Antibody Fv variants against Photobacterium methionine sulfoxide reductase A

The target was methionine sulfoxide reductase A from Photobacterium, possibly a single domain of it: MSLKIKCEHMELTDLIKAVVSDYIEKMMVIDPEFKHLHVDIIKEDTGYAVDLNMDTEVFHKVSAKAHNVNLEECIKEAFFHFEKVVEKKAAHQ

The starting Fv was: VH: QVQLVQSGAEVKKPGSSVKVSCKASGGTLNRYLVGWVRQAPGQGLEWVGSVITTKGKANYARKFQGRVTITADKSSNIAYMELTSLRFEDTAVYYCARISEGFLIFGRPESDDDTIVWGQGTTVTVSS VL: QSALTQPPSASGSPGQSVTISCTGTYNDVGKFTFVSWYQQHAGKVPKLMIFEASKRPSGVPDRFSGSKSGNTASLTVSGLQAEDEADYYCSSFAFRRVSMVFGGGTKLTVL

In silico complex, binder last:
Amino acid sequence: MSLKIKCEHMELTDLIKAVVSDYIEKMMVIDPEFKHLHVDIIKEDTGYAVDLNMDTEVFHKVSAKAHNVNLEECIKEAFFHFEKVVEKKAAHQ
Amino acid sequence: QVQLVQSGAEVKKPGSSVKVSCKASGGTLNRYLVGWVRQAPGQGLEWVGSVITTKGKANYARKFQGRVTITADKSSNIAYMELTSLRFEDTAVYYCARISEGFLIFGRPESDDDTIVWGQGTTVTVSS
Amino acid sequence: QSALTQPPSASGSPGQSVTISCTGTYNDVGKFTFVSWYQQHAGKVPKLMIFEASKRPSGVPDRFSGSKSGNTASLTVSGLQAEDEADYYCSSFAFRRVSMVFGGGTKLTVL
């Protein structure tokens, strides 16, 4: 498992690392095939954008994004959408 | 509408084992966590353990480690809890619960069916 | 280990409001843990009343509300009715152990 977090127009804080790591730990309990997760967080004029990208042997490229005025909710929404994408791909197997 | 139907009441002697079943109808156990919660007479709710149906991975509360086995049979849509070396304090109602991944990770469902669904409970009485 | 602390009982008269507290550690109720509330009538299965600290499932009356501040979650039952007499449990998920954690329960009596 490798994790890369990139922040634009803002600093990567310990709080961000903790929140992201918490969701990854939760998702790894359910699906341990997470590899090479890339998290891009961008500060916008009135909120945040979070993009998640993962490439796996089983699902190839999995990506999700979210926008929210609240950073923690934005991260939560991005991971929520990401899990839905994984769930949909798993159902088609 | 998903329903969880559990096996019937059991009367067991100390030192024996019980296996409780939990069958889903109107929905699936696949890609859900199935948890087991017990409630002794006059007492609160107590977590026993769970199985993640996708991977077959089970996790048990420390109190039950070594005495409980929780499994799921995806083809039959049935989950099981087996408790061995029964003691008098194991007398309780045992509930199964189906828990969606969204509720588990994010505290919220995608739909009404993605919250927690409880079985009707199975009374296990341990007496000599 | 009861990491979630609830008062053992609460009471109110019909039409009043009652608030039940649920206090935990940082990892149980704090920033990274979601809280749910269950109602259980005697002899019945638990029913989900509140999820994500403050959200109601379909079919739960709006007189049931939830909130969270710091390490304390609260369930408020307004406009008390006789059928609200039940046991109430808060719960959170201790994710690293893949375990639900329940409070000790609060017996709500409608006077």

Every structure and every statement about binding here came from computation, not experiment.

The first variant combined H:F106→E and H:E110→Y in CDR-H3 (H: and L: mark the sequentially numbered heavy and light chains; target residues have no prefix). H:F106 had packed against Y23, K76, F79, F80 and E83, with a backbone hydrogen bond to K76, while H:E110 had formed a salt bridge with K84. The modelled interface deteriorated sharply, and no reliable pose emerged. Putting a carboxylate among aromatic rings and removing a salt bridge could each have contributed.

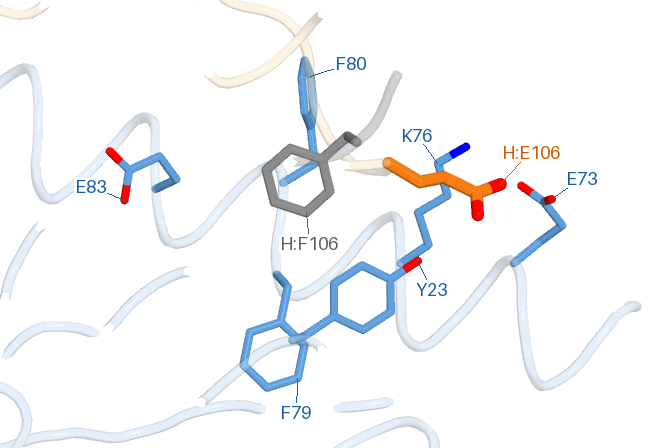
H:F106→E overlaid on the earlier pose near Y23, K76, F79 and F80, with the old side chain gray, the new one orange and target residues blue. Only one of the repeated predictions is pictured each time, with dashes for its possible hydrogen bonds; a bond that most other predictions lack is treated as absent in the text.

H:F106→I was paired with L:F34→W, replacing the same ring and a CDR-L1 ring that lay against K76. Together they were predicted to diminish binding. The Fv could not be placed with confidence. Isoleucine may have fitted the aromatic patch poorly, or tryptophan may have crowded K76.

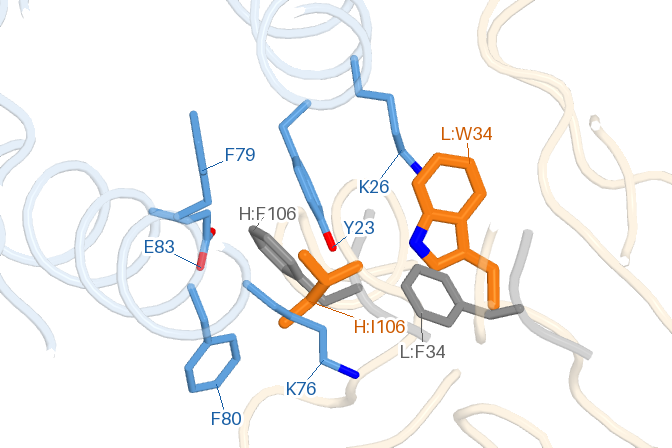
H:F106→I and L:F34→W with Y23, K26, K76, F79 and F80.

Next came H:I105→R with H:F106→R. H:I105 had rested on K26, M27 and I30, beside the patch held by H:F106. Predicted binding diminished greatly, leaving the pose uncertain. Adjacent arginines were probably costly to bury on a mostly nonpolar surface flanked by target lysines.

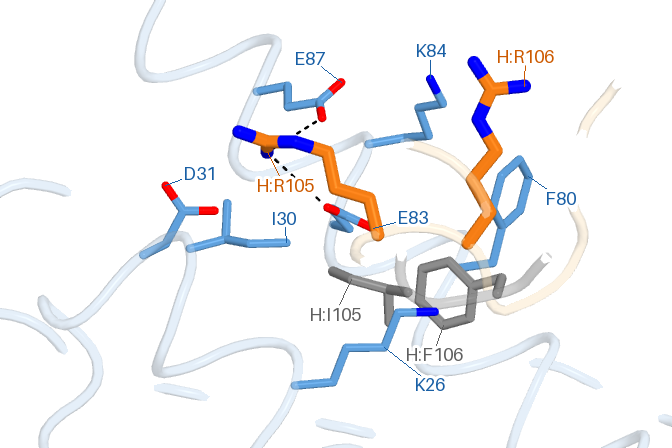
H:I105→R and H:F106→R with K26, I30, D31, F80 and E83.

H:F106→M alone exchanged the ring contacting Y23, F79 and F80 for a flexible, nonpolar chain. The modelled interface deteriorated severely, with no dependable pose. This suggested that hydrophobicity was not enough and that the site favored phenylalanine's flat, rigid shape.

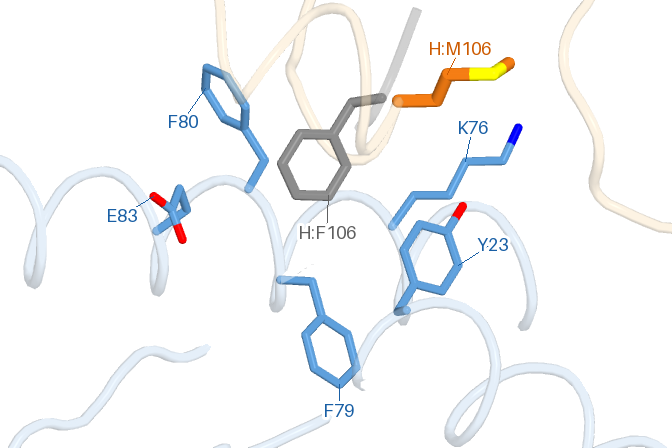
H:F106→M among Y23, K76, F79, F80 and E83.

In CDR-L1, L:F32→N replaced a ring that only grazed K26. The mutation was predicted to boost binding, and this variant succeeded the starting design as the incumbent. L:N32 made no consistent target contact. Elsewhere, H:K55 gained a hydrogen bond to the D31 backbone and H:R108 a salt bridge with E73, although H:E101 came near the like-charged D31. The benefit was probably indirect, through a shift in how the Fv sat.

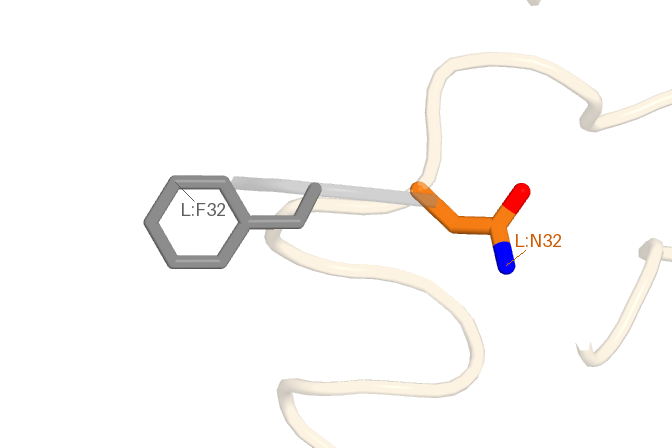
L:F32→N, with the old binder overlaid on the new pose and no target residue near enough to draw.

H:I105→D put an acid where the incumbent's isoleucine touched K26 and M27. A large deterioration of the modelled interface followed, and the pose was unresolved. Any attraction to K26 was apparently outweighed by lost packing and the cost of stripping water from a carboxylate.

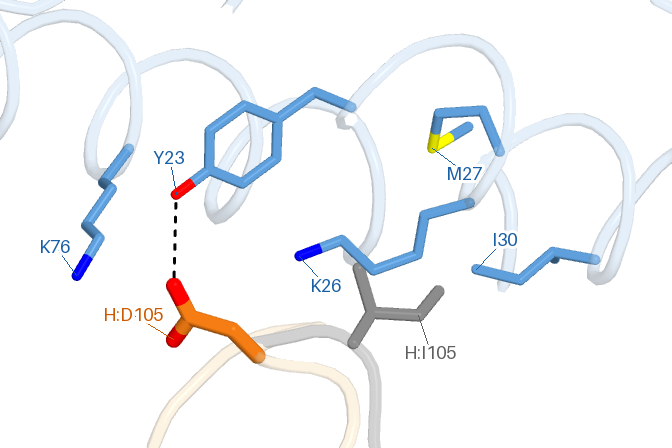
H:I105→D with Y23, K26, M27, I30 and K76.

H:R108→M removed a CDR-H3 charge that paired with E73 but sat close to the positive K76; the arginine also leaned on K76 and F80. Predicted binding was essentially unchanged, so the incumbent stayed. Methionine kept the packing on K76 and F80, and H:T54 gained a hydrogen bond to the I30 backbone. Relief of repulsion may have offset the lost salt bridge.

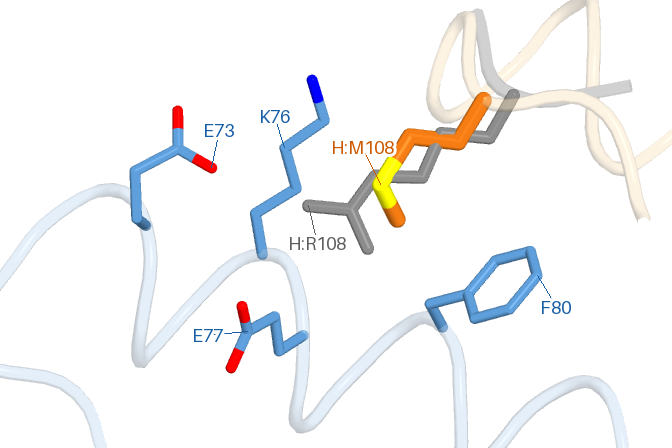
H:R108→M with E73, K76, E77 and F80.

H:G102→R added a long side chain at a CDR-H3 position with no stable target contact. The modelled interface improved greatly, and the variant became the incumbent. H:R102 lay against F80 and formed a salt bridge with E87, while H:I105 picked up Y23 and H:F106 picked up M27. Arginine likely suited this spot because its stem could cover an aromatic ring while its charged tip reached an acid farther along the helix.

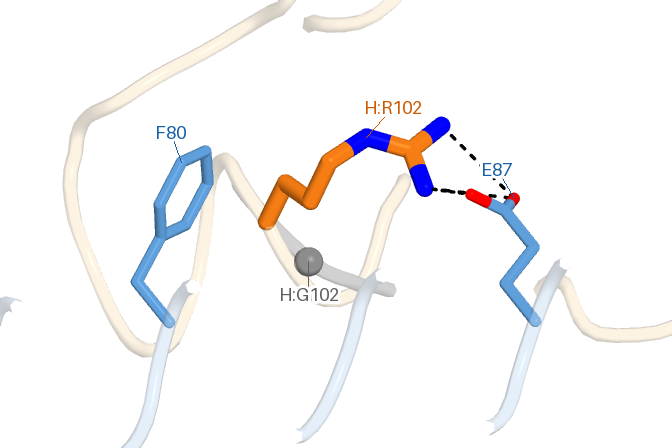
H:G102→R with F80 and E87.

H:E101→D and L:F95→L were tried together. H:E101 had touched I30 and E83, close to the negative charges of D31 and E83, and L:F95 in CDR-L3 had touched K26. The pair was predicted to diminish binding substantially. H:D101 kept I30 and remained near E83, L:L95 contacted E25, K26 and V29, and H:K55 lost its hydrogen bond to the V29 backbone. These modest changes did not readily explain so large a loss.

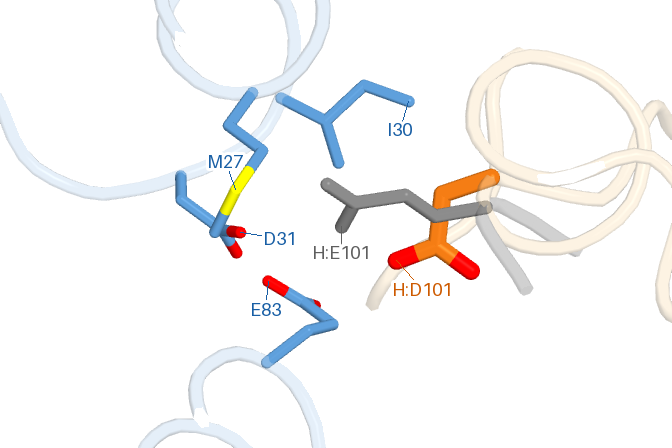
H:E101→D with M27, I30, D31 and E83.

H:R108→L replaced an arginine that now formed salt bridges with E73 and E77, rested on F80 and lay near K76. The modelled interface deteriorated. Leucine packed against K76 and F80, H:R102 gained E83 and H:I105 gained I30, but H:F106 lost M27. Since methionine had been tolerated earlier, leucine's branched shape may have compensated less well for the missing salt bridges, though the incumbent had also changed.

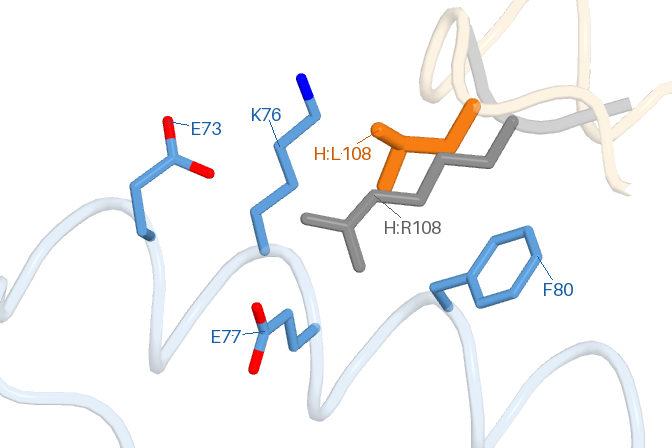
H:R108→L with E73, K76, E77 and F80.

Another variant joined H:F106→L to L:T33→I. The phenylalanine had contacted Y23, M27, K76, F79, F80 and E83, whereas the CDR-L1 threonine merely brushed K26. Binding was predicted to diminish steeply, and no trustworthy pose was found. Loss of the ring was the likelier cause, given the methionine result at H:106, but the mutations were not separated.

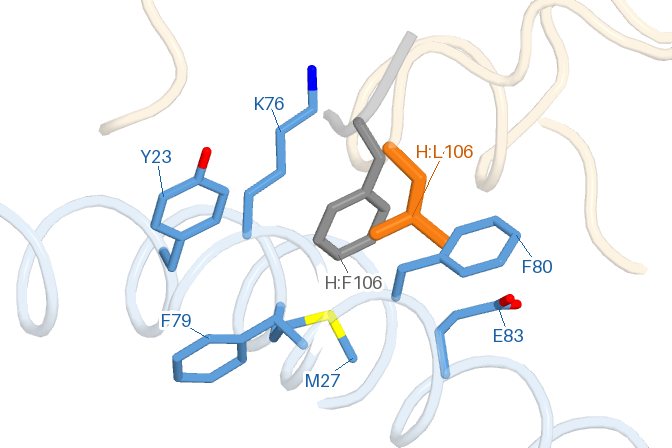
H:F106→L among Y23, M27, F79 and F80.

H:K55→L came with H:R102→P. H:K55, in CDR-H2, had hydrogen-bonded to the backbone of M28, V29 and D31 and touched I30; H:R102 had engaged F80 and E87. The modelled interface deteriorated badly, without a well-defined pose. Leucine's side chain could not donate hydrogen bonds to the carbonyls at the helix end, and proline removed a charge while constraining the loop, so either might have been responsible.

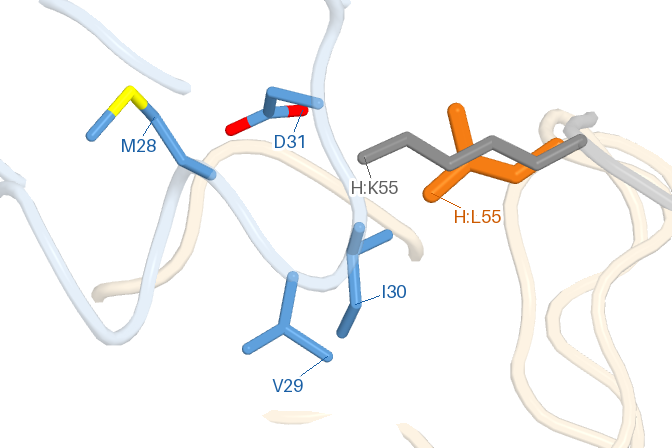
H:K55→L overlaid on the earlier pose beside M28, V29, I30 and D31.

H:R108→M was then combined with H:I116→V. The arginine still paired with E73 and E77 beside K76 and F80, while H:I116, late in CDR-H3, had no persistent target contact. This combination was predicted to boost binding and became the incumbent. H:M108 packed against K76 and F80, and H:R102 gained E83. H:K55 traded its V29 hydrogen bond for packing on V29 and D31, and H:E101 was no longer close to the charges of D31 and E83. Reduced repulsion may have helped, but neither mutation was tested alone on this background.

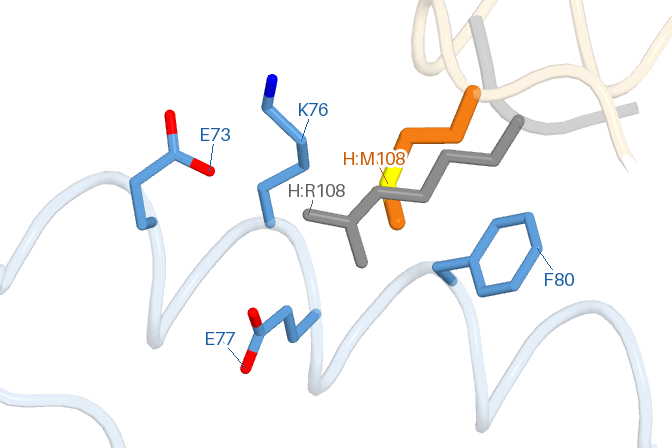
H:R108→M beside E73, K76, E77 and F80.

H:I105→T and L:F95→G shrank side chains facing the same helix: the isoleucine had covered K26, M27 and I30, and the phenylalanine K26, V29 and I30. The modelled interface deteriorated greatly. Threonine held only K26, and glycine scarcely reached the helix. H:K55 also let go of D31, and H:R102 of E83. Uncovering the nonpolar M27, V29 and I30 was the probable cost.

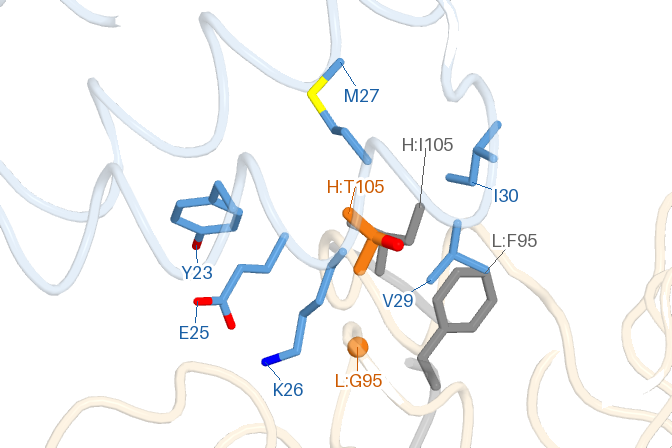
H:I105→T and L:F95→G with K26, M27, V29 and I30.

On its own, H:I105→S placed a small hydroxyl side chain where isoleucine met K26, M27 and I30. It was predicted to diminish binding strongly, and the Fv had no convincing placement. As with aspartate, the result pointed to a need for nonpolar bulk here.

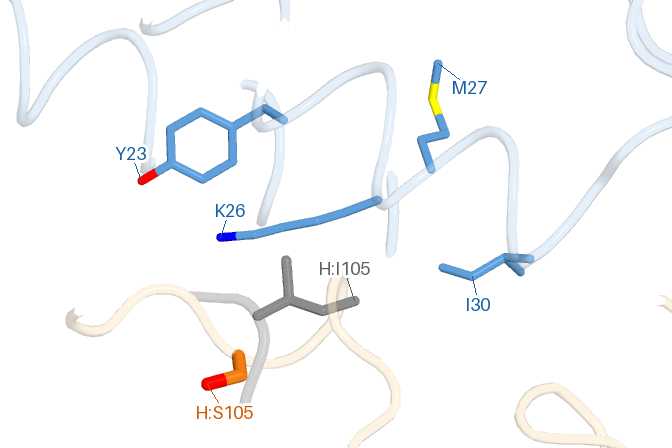
H:I105→S with Y23, K26, M27 and I30.

L:F95→Y added a hydroxyl to the ring lying on K26, V29 and I30. The modelled interface deteriorated by a wide margin. Tyrosine retained only K26, and H:K55 gained P32 while losing I30 and D31, including the D31 hydrogen bond. The hydroxyl may have been hard to accommodate, displacing the ring and disturbing contacts at the helix end.

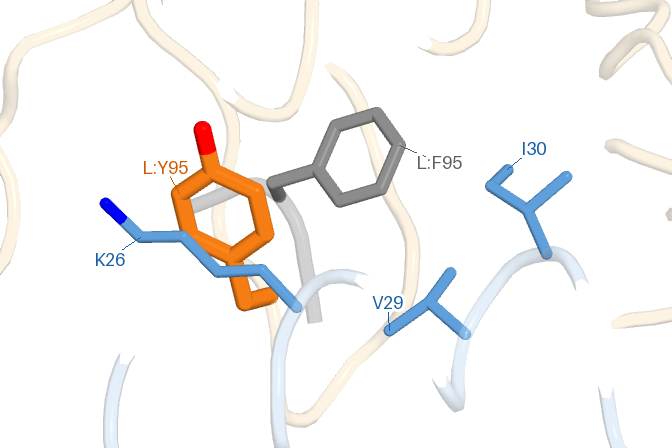
L:F95→Y with K26, V29 and I30.

H:R31→H was tested with H:F106→Y. In the incumbent, H:R31 of CDR-H1 formed salt bridges with D31, E83 and E87, and H:F106 touched Y23, M27, F79, F80 and E83. Predicted binding diminished sharply. Histidine only skimmed E87. Tyrosine kept the aromatic contacts and gained packing and a backbone hydrogen bond with K76, but lost M27 and E83, while H:K55 lost its D31 hydrogen bond. Both the missing salt bridges and the altered ring packing were plausible causes.

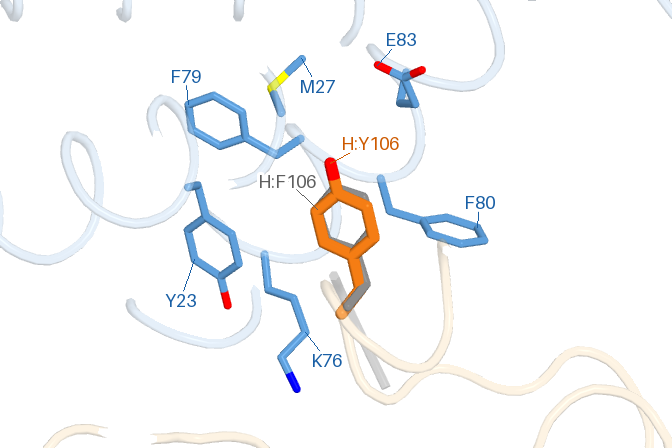
H:F106→Y among Y23, M27, K76, F79, F80 and E83.

H:K57→R in CDR-H2 and L:T33→S in CDR-L1 altered residues in glancing contact with V29 and K26, respectively. The modelled interface held about level, and the incumbent was retained. Arginine still only brushed V29, and serine made no lasting contact, so both positions seemed peripheral enough to accept conservative mutations.

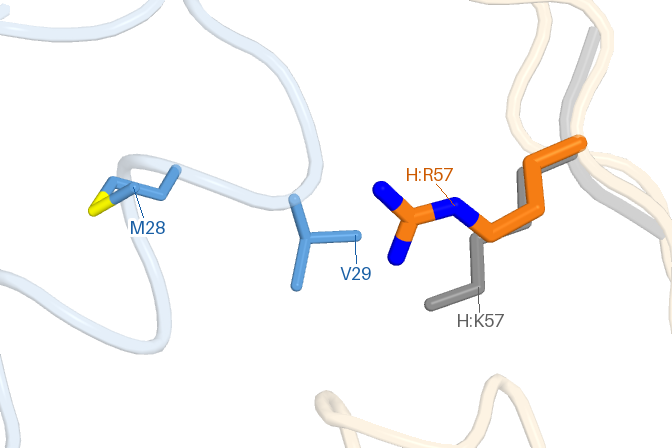
H:K57→R with M28 and V29.

The best design overall carried H:G102→R, H:R108→M, H:I116→V and L:F32→N, which together were predicted to boost binding greatly over the start. Its sequence was: VH: QVQLVQSGAEVKKPGSSVKVSCKASGGTLNRYLVGWVRQAPGQGLEWVGSVITTKGKANYARKFQGRVTITADKSSNIAYMELTSLRFEDTAVYYCARISERFLIFGMPESDDDTVVWGQGTTVTVSS VL: QSALTQPPSASGSPGQSVTISCTGTYNDVGKNTFVSWYQQHAGKVPKLMIFEASKRPSGVPDRFSGSKSGNTASLTVSGLQAEDEADYYCSSFAFRRVSMVFGGGTKLTVL

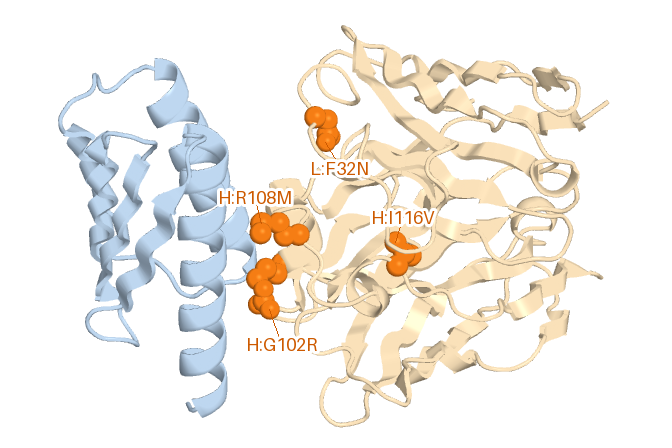
The whole final complex, with the target pale blue, the binder pale orange and side chains that differ from the start as orange spheres.

The predictions favored a closely fitted nonpolar core: phenylalanine at H:106 against Y23, M27, F79 and F80, isoleucine at H:105 against K26, M27 and I30, and phenylalanine at L:95 against K26, V29 and I30. Around that core they favored complementary polar groups, most clearly arginine at H:102 reaching across F80 to E87. The best model also kept H:R31 by D31, E83 and E87, H:K55 on the backbone at the helix end, and H:E110 paired with K84, although none of these was mutated alone. Flexible methionine suited H:108 when accompanied by H:V116, and asparagine was preferred to phenylalanine at L:32.

The changes to avoid, by the same predictions, were charged or small polar residues at H:105, leucine at H:108, and replacement of H:F106 or L:F95. Every variant that altered either ring had diminished predicted binding, even when the replacement was as similar as tyrosine.